Shaping a Minibinder to a DUF2089 Protein

The target was a DUF2089 domain-containing protein from Planctomycetota, possibly a single domain of a longer chain. Its site was largely helical, with a nonpolar patch bordered by charged and polar side chains. Every structure and every effect on binding described here came from computation, not experiment.

Target sequence: MALHPLESLSVEDKEFVLRFVLASGSLKDVAQAYGVSYPTLRTRLDQLIARLNEIAAGRTPDPMAELIASMVDRGQLGTKEAMRLLTTHRQSLAQTKEEQRG

Starting binder, 64 residues: SSAFRQFERLFRVAAQRGKSEDELVEILRQARKEGVSDEEIREMVASVYPEDDPVFKRIMRALQ

Predicted complex (target, then binder):
């Protein structure tokens, strides 16, 4: 059975959705609860919508980026090493894309 | 942006692990270099520290 898009969200994003529903869709109330300005909350909502659209379209999160973050979370990787791995991964993806344009 | 999502995950995890503010700022500087907008960077920090939190203010100041 396919995973529901909401189940694919991070804990932080799931919490955002919960607060949004409990506030009856009032972005003002949610902004107050998070202690942020309305424009900052608007940006957060737009990014959540973009993530959900990607998941609904069947695009998975980048497995390498997820692995790197998981290793930092488990204390297996330092932040400097994680940044080096992530940037190298992103550069490799960009090089592959550039070669395919040829 | 895919860069935003990748660096957001790293930032949140690093903050949860109690990494120093200098380390957190370095993540954000790298994100900016990778094309993450200033508004997206603000959202990343706000996801962990409320905007009125002294930590939020110190981090945003360090990025200027």
């Amino acid at each position: 059975m396919a995973l529901h898009p909401l189940e694919s969200l991070s804990v932080e994003d799931k919490e955002f959705v919960l607060r949004f529903v409990l506030a009856s869709g009032s972005l003002k109330d949610v902004a107050q609860a998070y202690g942020v300005s309305y424009p900052t909350l608007r940006t957060r909502l737009d990014q959540l919508i973009a993530r959900l659209n990607e998941i609904a379209a069947g695009r998975t999160p980048d497995p390498m980026a997820e692995l790197i973050a998981s290793m930092v979370d488990r204390g297996q990787l330092g932040t400097k090493e994680a940044m080096r791995l992530l940037t190298t991964h992103r550069q490799s993806l960009a090089q592959t894309k550039e070669e395919q344009r040829g | 942006s895919s860069a935003f999502r990748q660096f957001e995950r790293l930032f949140r995890v690093a903050a949860q692990r109690g990494k120093s503010e200098d380390e957190l700022v370095e993540i954000l500087r790298q994100a900016r270099k990778e094309g993450v907008s200033d508004e997206e960077i603000r959202e990343m920090v706000a996801s962990v520290y409320p905007e009125d939190d002294p930590v939020f203010k110190r981090i945003m100041r360090a990025l200027q």

The binder's first helix lay across the target's Ala69, Val72, Ala82, Met83 and Leu86, while its second met Thr79, Met83 and Arg90. The target's Arg44, Gln47 and Arg51 formed a polar flank. Each variant was built on the best design so far, called the baseline, and compared with it. All swaps were in the binder.

The first variant combined R12S, E23M and E34V, which the model said weakened the interface. It could not be placed reliably on the target. In the baseline, the second helix's Glu23 hydrogen-bonded to the target's Thr79, and Glu34 formed a salt bridge with Arg90. Methionine and valine cannot replace those polar bonds, a loss that may have outweighed any benefit of removing the binder's Arg12 from a positively charged neighborhood.

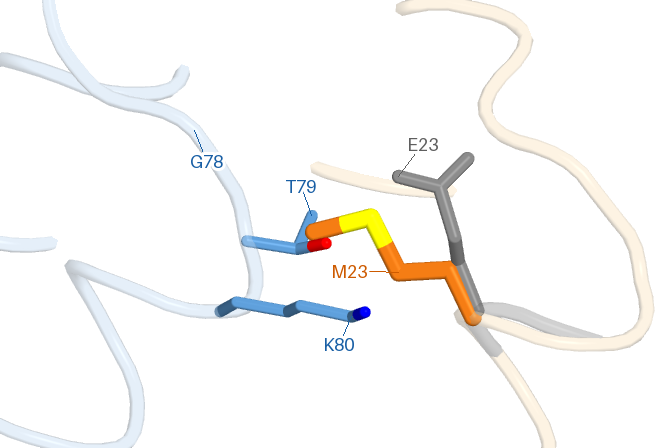
E23M overlaid on the baseline pose near the target's Thr79, with the old side chain gray, the new one orange and target residues blue. Dashes in these pictures mark polar contacts in a single prediction; a bond that most other predictions lack is treated as absent in the text.

R12Q and V13G, both in the first helix, were expected to strengthen the complex greatly. The binder's Arg12 had sat close to the target's Arg44 and Arg51, where like charges would repel. Neutral Gln12 instead rested against Gln47 and hydrogen-bonded to Arg51. The binder's Val13 had pressed on the target's Val72 and Asp73, whereas glycine only grazed them. The pose shifted, and the binder's Arg17 reached Arg74. Less repulsion and less bulk may both have helped, and this variant became the baseline.

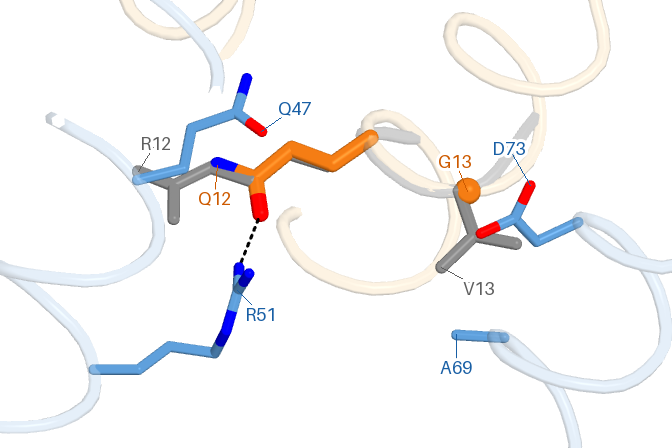
R12Q and V13G near the target's Gln47, Arg51, Ala69 and Asp73, with the old binder overlaid on the new pose.

Q6D, G13A and R17Y left the binder's predicted hold about as it was. In the first helix, Gln6 had hydrogen-bonded to the target's Asp62 and Arg90, and aspartate traded those bonds for a salt bridge with Arg90. Ala13 sat more closely against the target's Ala69, Val72 and Asp73, while Tyr17 kept most of the arginine's contacts but lost Val72. Gains and losses may have cancelled, and the baseline was retained.

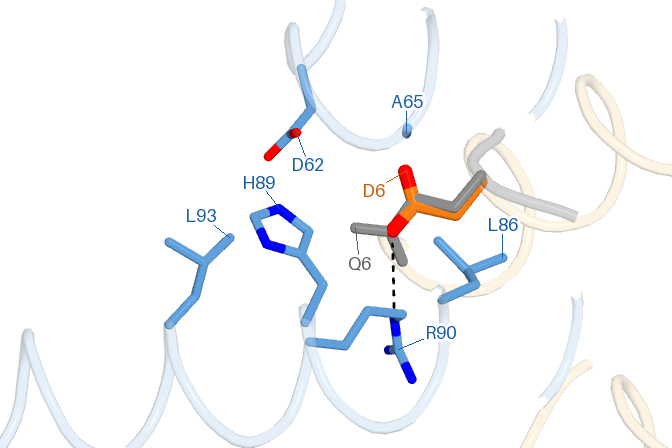
Q6D among the target's Asp62, Ala65, Leu86 and Arg90.

The binder bearing F7Q, R9N and R17Y fell far short of the baseline in the model, which found no dependable pose for it. Phe7 had supplied a nonpolar contact with the target's Leu86, and Arg9 a salt bridge with Glu66. Since Tyr17 had appeared in the preceding variant without net harm, the two neutral amides were the likelier culprits.

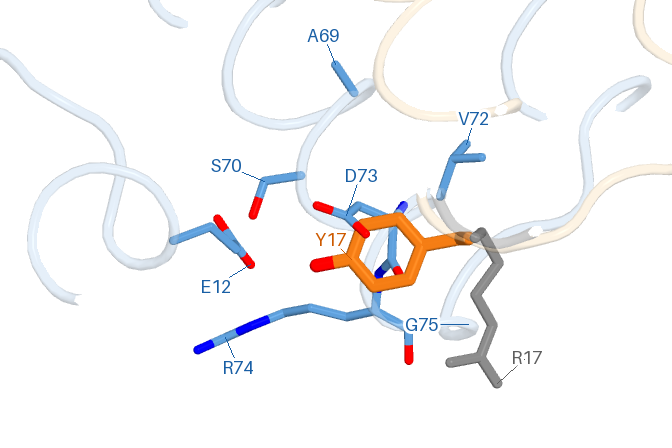
R17Y overlaid on the baseline pose beside the target's Val72, Asp73, Arg74 and Gly75.

With A3G, R9M and E34R, predicted affinity dropped sharply, and the binding geometry became uncertain. Methionine at position 9 lacked the charge to pair with the target's Glu66, and Arg34 would bring a positive charge toward the target's Arg90. The binder's Ala3 made little contact, though glycine there could have loosened the first helix. The swaps were discarded.

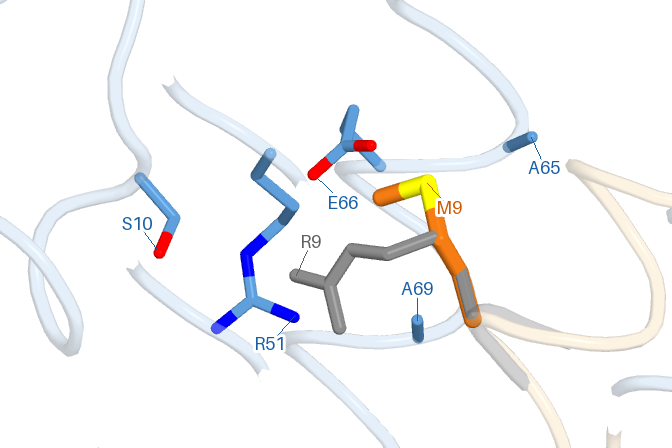
R9M overlaid on the baseline pose near the target's Arg51, Glu66 and Ala69.

The model indicated that Q12D and Q30E weakened the interface. Aspartate might seem a natural partner for the target's Arg51, but Asp12 made no lasting contact, perhaps because it was shorter than glutamine. In the second helix, Glu30 still touched the target's Met83 and Thr87 but lost Gln30's hydrogen bond to Thr87. Hydrogen bonds from the binder's Glu34 to Thr87 and from its Ser47 backbone to the target's Gln47 also disappeared. The baseline stood.

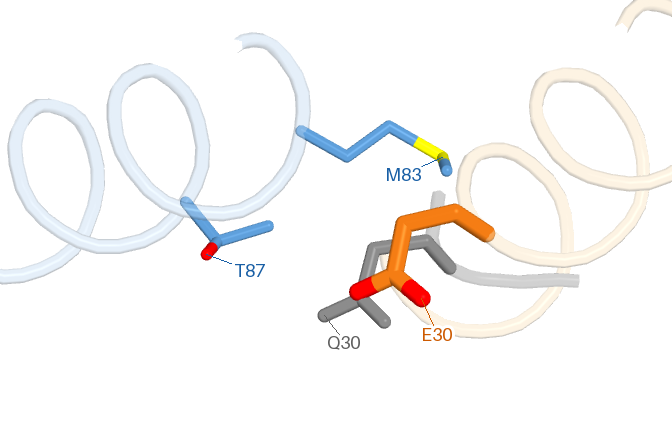
Q30E beside the target's Met83 and Thr87.

F7W, E26D and L28A were expected to strengthen the complex. Phe7 had rested on the target's Leu86 alone, whereas the broader tryptophan ring also covered Met83 and Arg90. In the second helix, Asp26 settled against Met83, which glutamate had scarcely reached, and position 28 stayed out of contact. The binder's Leu10 gained Leu86, although Gln6 lost its hydrogen bond to Asp62, Lys19 drew back from Thr79 and Gln30 from Met83. Fuller coverage of the nonpolar patch plausibly explained the gain, and all three swaps were carried forward.

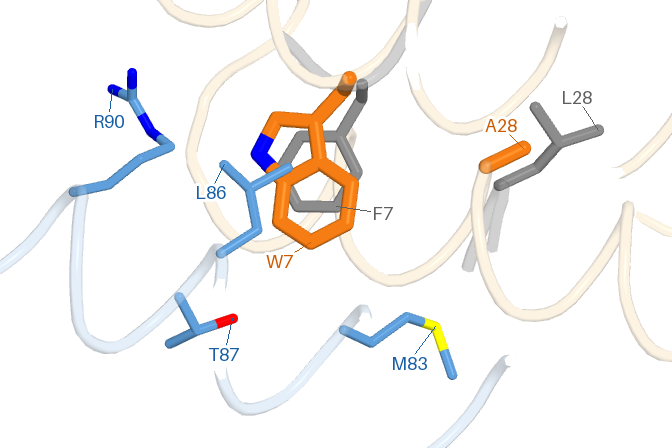
F7W and L28A, shown with the target's Met83, Leu86, Thr87 and Arg90.

Q6D and Q16N left the modelled grip essentially unchanged. Asp6 again formed a salt bridge with the target's Arg90, but lay near the like charge of Asp62, which may have offset the attraction. Further along the first helix, Asn16 gave up glutamine's contact with the target's Asp73 and hydrogen-bonded to Gln47. Neither swap was adopted.

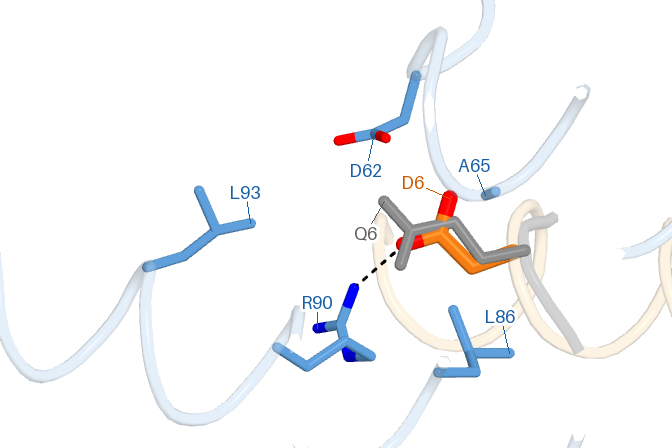
Q6D near the target's Asp62, Leu86 and Arg90.

The variant carrying E23H and D26I did far worse than the baseline in the prediction and had no trustworthy pose. Both swaps removed acidic side chains from the second helix, where Glu23 had hydrogen-bonded to the target's Thr79 and Asp26 had touched Met83. Isoleucine would seem to suit a methionine neighbor, so the loss of Glu23 was a reasonable suspect, though unproven.

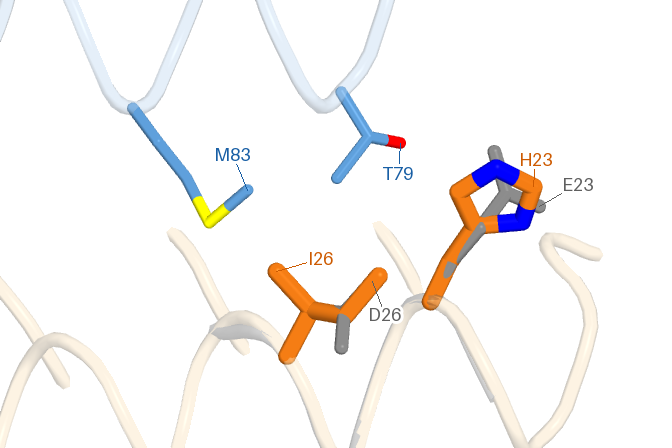
E23H and D26I overlaid on the baseline pose by the target's Thr79 and Met83.

When E23P, S47R and V48D were introduced, computed affinity fell steeply and the binder's placement was unresolved. Proline could not reproduce Glu23's bond to the target's Thr79 and might distort the second helix. In the third helix, Ser47 had bonded through its backbone to the target's Gln47, and Val48 lay at the fringe of the site. New charges there could have disturbed either the interface or the fold.

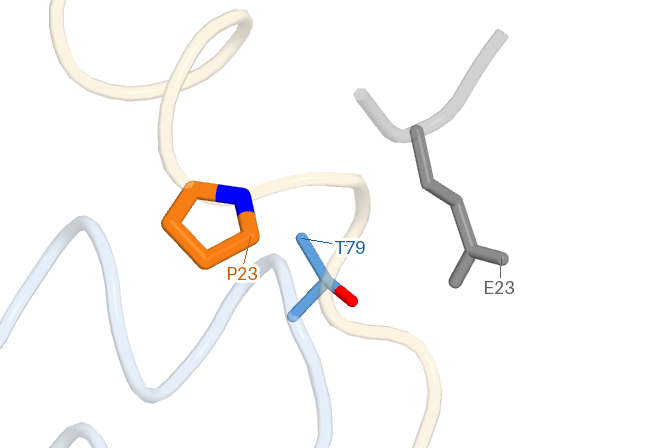
E23P overlaid on the baseline pose next to the target's Thr79.

According to the model, A3G and E23K severely weakened the interface, leaving no convincing arrangement of the two chains. Lysine reversed the charge at position 23 and could not accept a hydrogen bond from the target's Thr79. Ala3 had only brushed the target's Arg90, but glycine's tendency to destabilize helices meant that it could not be cleared of blame.

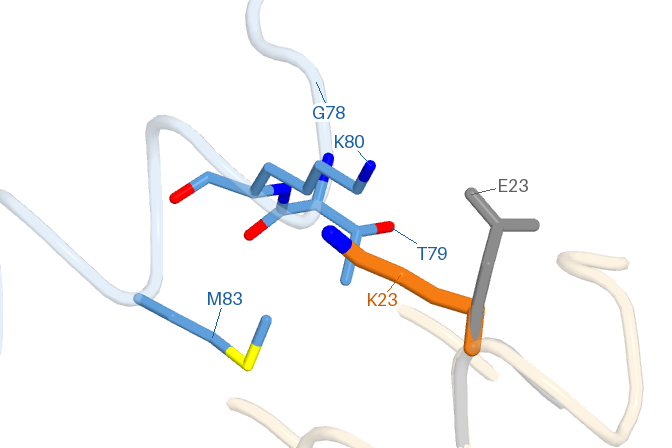
E23K overlaid on the baseline pose near the target's Thr79, Lys80 and Met83.

K19E and E34S were expected to make the complex much weaker, and again no reliable pose emerged. Serine was uncharged and probably too short to replace Glu34, which had engaged the target's Thr87 and Arg90. The binder's Lys19, in the loop after the first helix, only skimmed the target, so its contacts said little about the effect of reversing its charge.

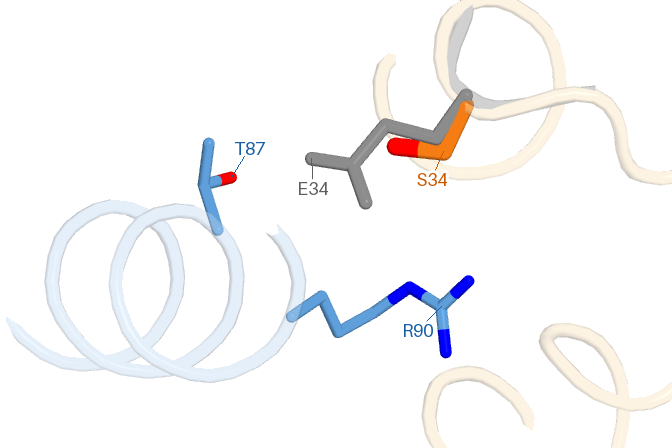
E34S overlaid on the baseline pose beside the target's Thr87 and Arg90.

R9K, A14V and E34K left the predicted hold far looser, with the pose in doubt. Lys9 preserved the positive charge facing the target's Glu66, but not arginine's reach or hydrogen-bonding geometry. Val14 added a branched side chain to the first helix near the target's Val72, and Lys34 would turn attraction to Arg90 into repulsion. Any of these could have contributed.

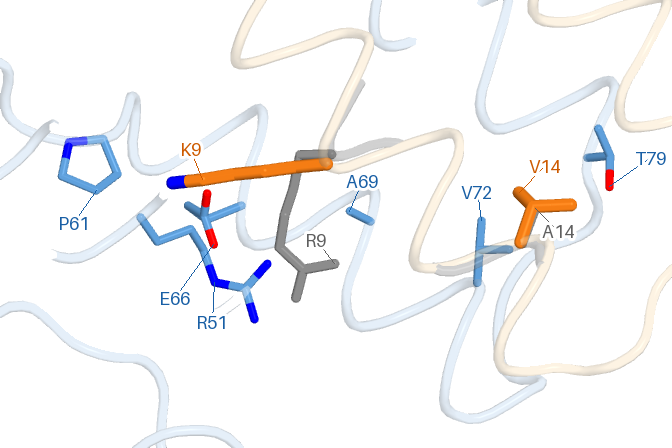
R9K and A14V overlaid on the baseline pose near the target's Arg51, Glu66, Val72 and Thr79.

The binder with Q12H and A14F greatly underperformed the baseline in the model. Where Ala14 had made only slight contact with the target's Val72, phenylalanine lay against Val72, Leu77, Gly78, Thr79 and Ala82. Yet the pose shifted, and His12 kept none of glutamine's contacts with Gln47 and Arg51. The binder's Arg5 lost its salt bridge to Glu54, and Arg9 its packing against Glu66. Although Gln6 and Lys19 regained earlier contacts, the new ring may have gained its place at the expense of the polar flank.

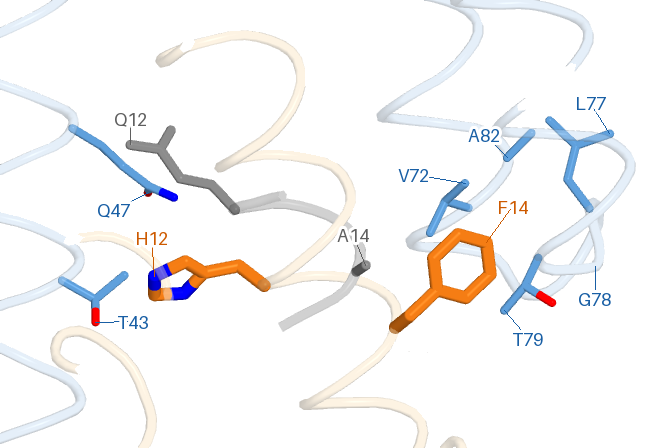
A14F and Q12H with the target's Gln47, Val72, Leu77, Thr79 and Ala82.

Q6N, A14Y and Q16Y lowered predicted affinity drastically, and the model could not settle on a pose. Asparagine shortened the side chain that had hydrogen-bonded to the target's Arg90, while the tyrosines added bulk near its Val72 and Asp73. Crowding at position 14 would fit the valine and phenylalanine variants too, although no swap there was tested alone.

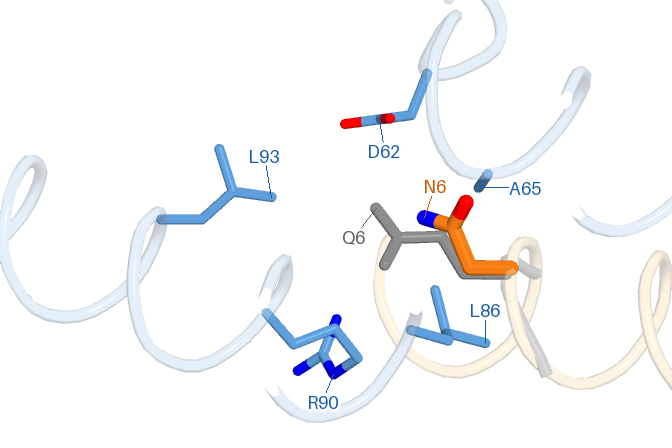
Q6N overlaid on the baseline pose among the target's Asp62, Ala65, Leu86 and Arg90.

The model said that L10V, Q16N and D22Q strengthened the interface. In the first helix, Leu10 had touched the target's Val72, Ala82, Met83 and Leu86, whereas the smaller valine met Ile68 and Leu86. Asn16 left Asp73 to hydrogen-bond with Gln47 and, through a backbone contact, with Arg44. Position 22 stayed clear of the target. The binder's Gln6 recovered its bond to Asp62, and Lys19 its contact with Thr79. Q16N had brought no net gain alongside Q6D, so valine may have helped by letting the helix seat differently. This variant became the baseline.

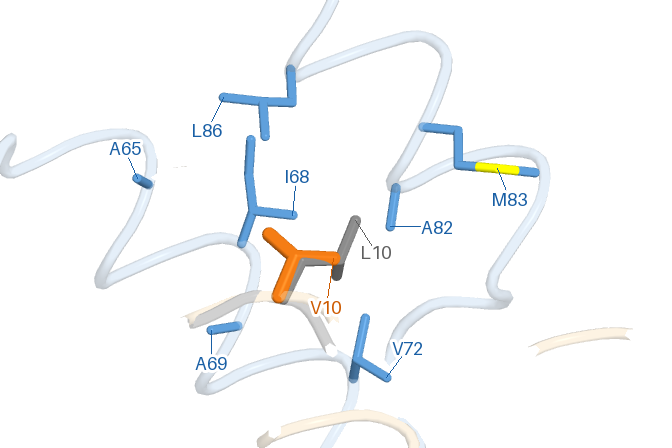
L10V amid the target's Ile68, Val72, Ala82, Met83 and Leu86.

Q12R, G13L and E23A were expected to weaken the complex greatly, and yielded no credible pose. Arginine returned a positive charge to the neighborhood of the target's Arg51, leucine added bulk facing Ala69, Val72 and Asp73, and alanine removed the side chain that bonded to Thr79. The baseline was kept.

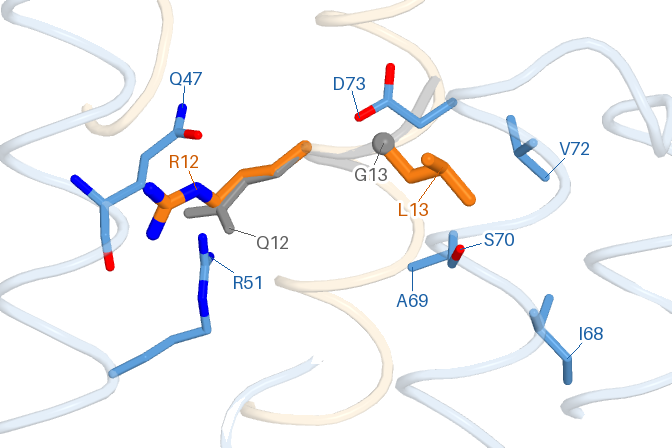
Q12R and G13L overlaid on the baseline pose near the target's Gln47, Arg51, Ala69 and Asp73.

The best design overall therefore carried F7W, L10V, R12Q, V13G, Q16N, D22Q, E26D and L28A. It was predicted to bind far better than the starting design, and its interface was modelled with confidence.

Final binder: SSAFRQWERVFQGAANRGKSEQELVDIARQARKEGVSDEEIREMVASVYPEDDPVFKRIMRALQ

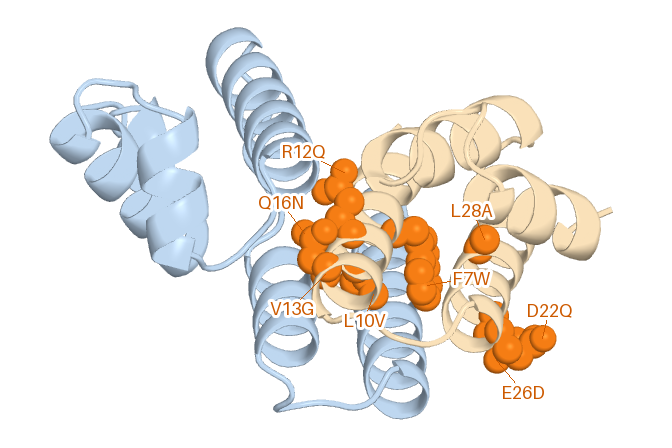
The final complex, with the target pale blue, the binder pale orange and the side chains that differ from the start shown as orange spheres.

Because the swaps came in groups, this target's preferences remain inferences. On its nonpolar patch, the predictions favored a broad aromatic at binder position 7 over Met83 and Leu86, a compact hydrophobic residue at 10 against Ile68, and small residues at 13 and 14 near Val72. Along the polar flank they favored neutral amides, with the binder's Gln12 bonding to the target's Arg51 and Asn16 to its Gln47. Position 6 accommodated glutamine or aspartate beside the target's Arg90.

The predictions also favored keeping the binder's Arg9 paired with the target's Glu66, Glu23 with Thr79, and Glu34 with Thr87 and Arg90, since every variant that replaced one of them fared worse. They argued against positive charges at binder positions 12 and 34, which face target arginines, and against bulk at 14, where added contact came with losses elsewhere in the interface.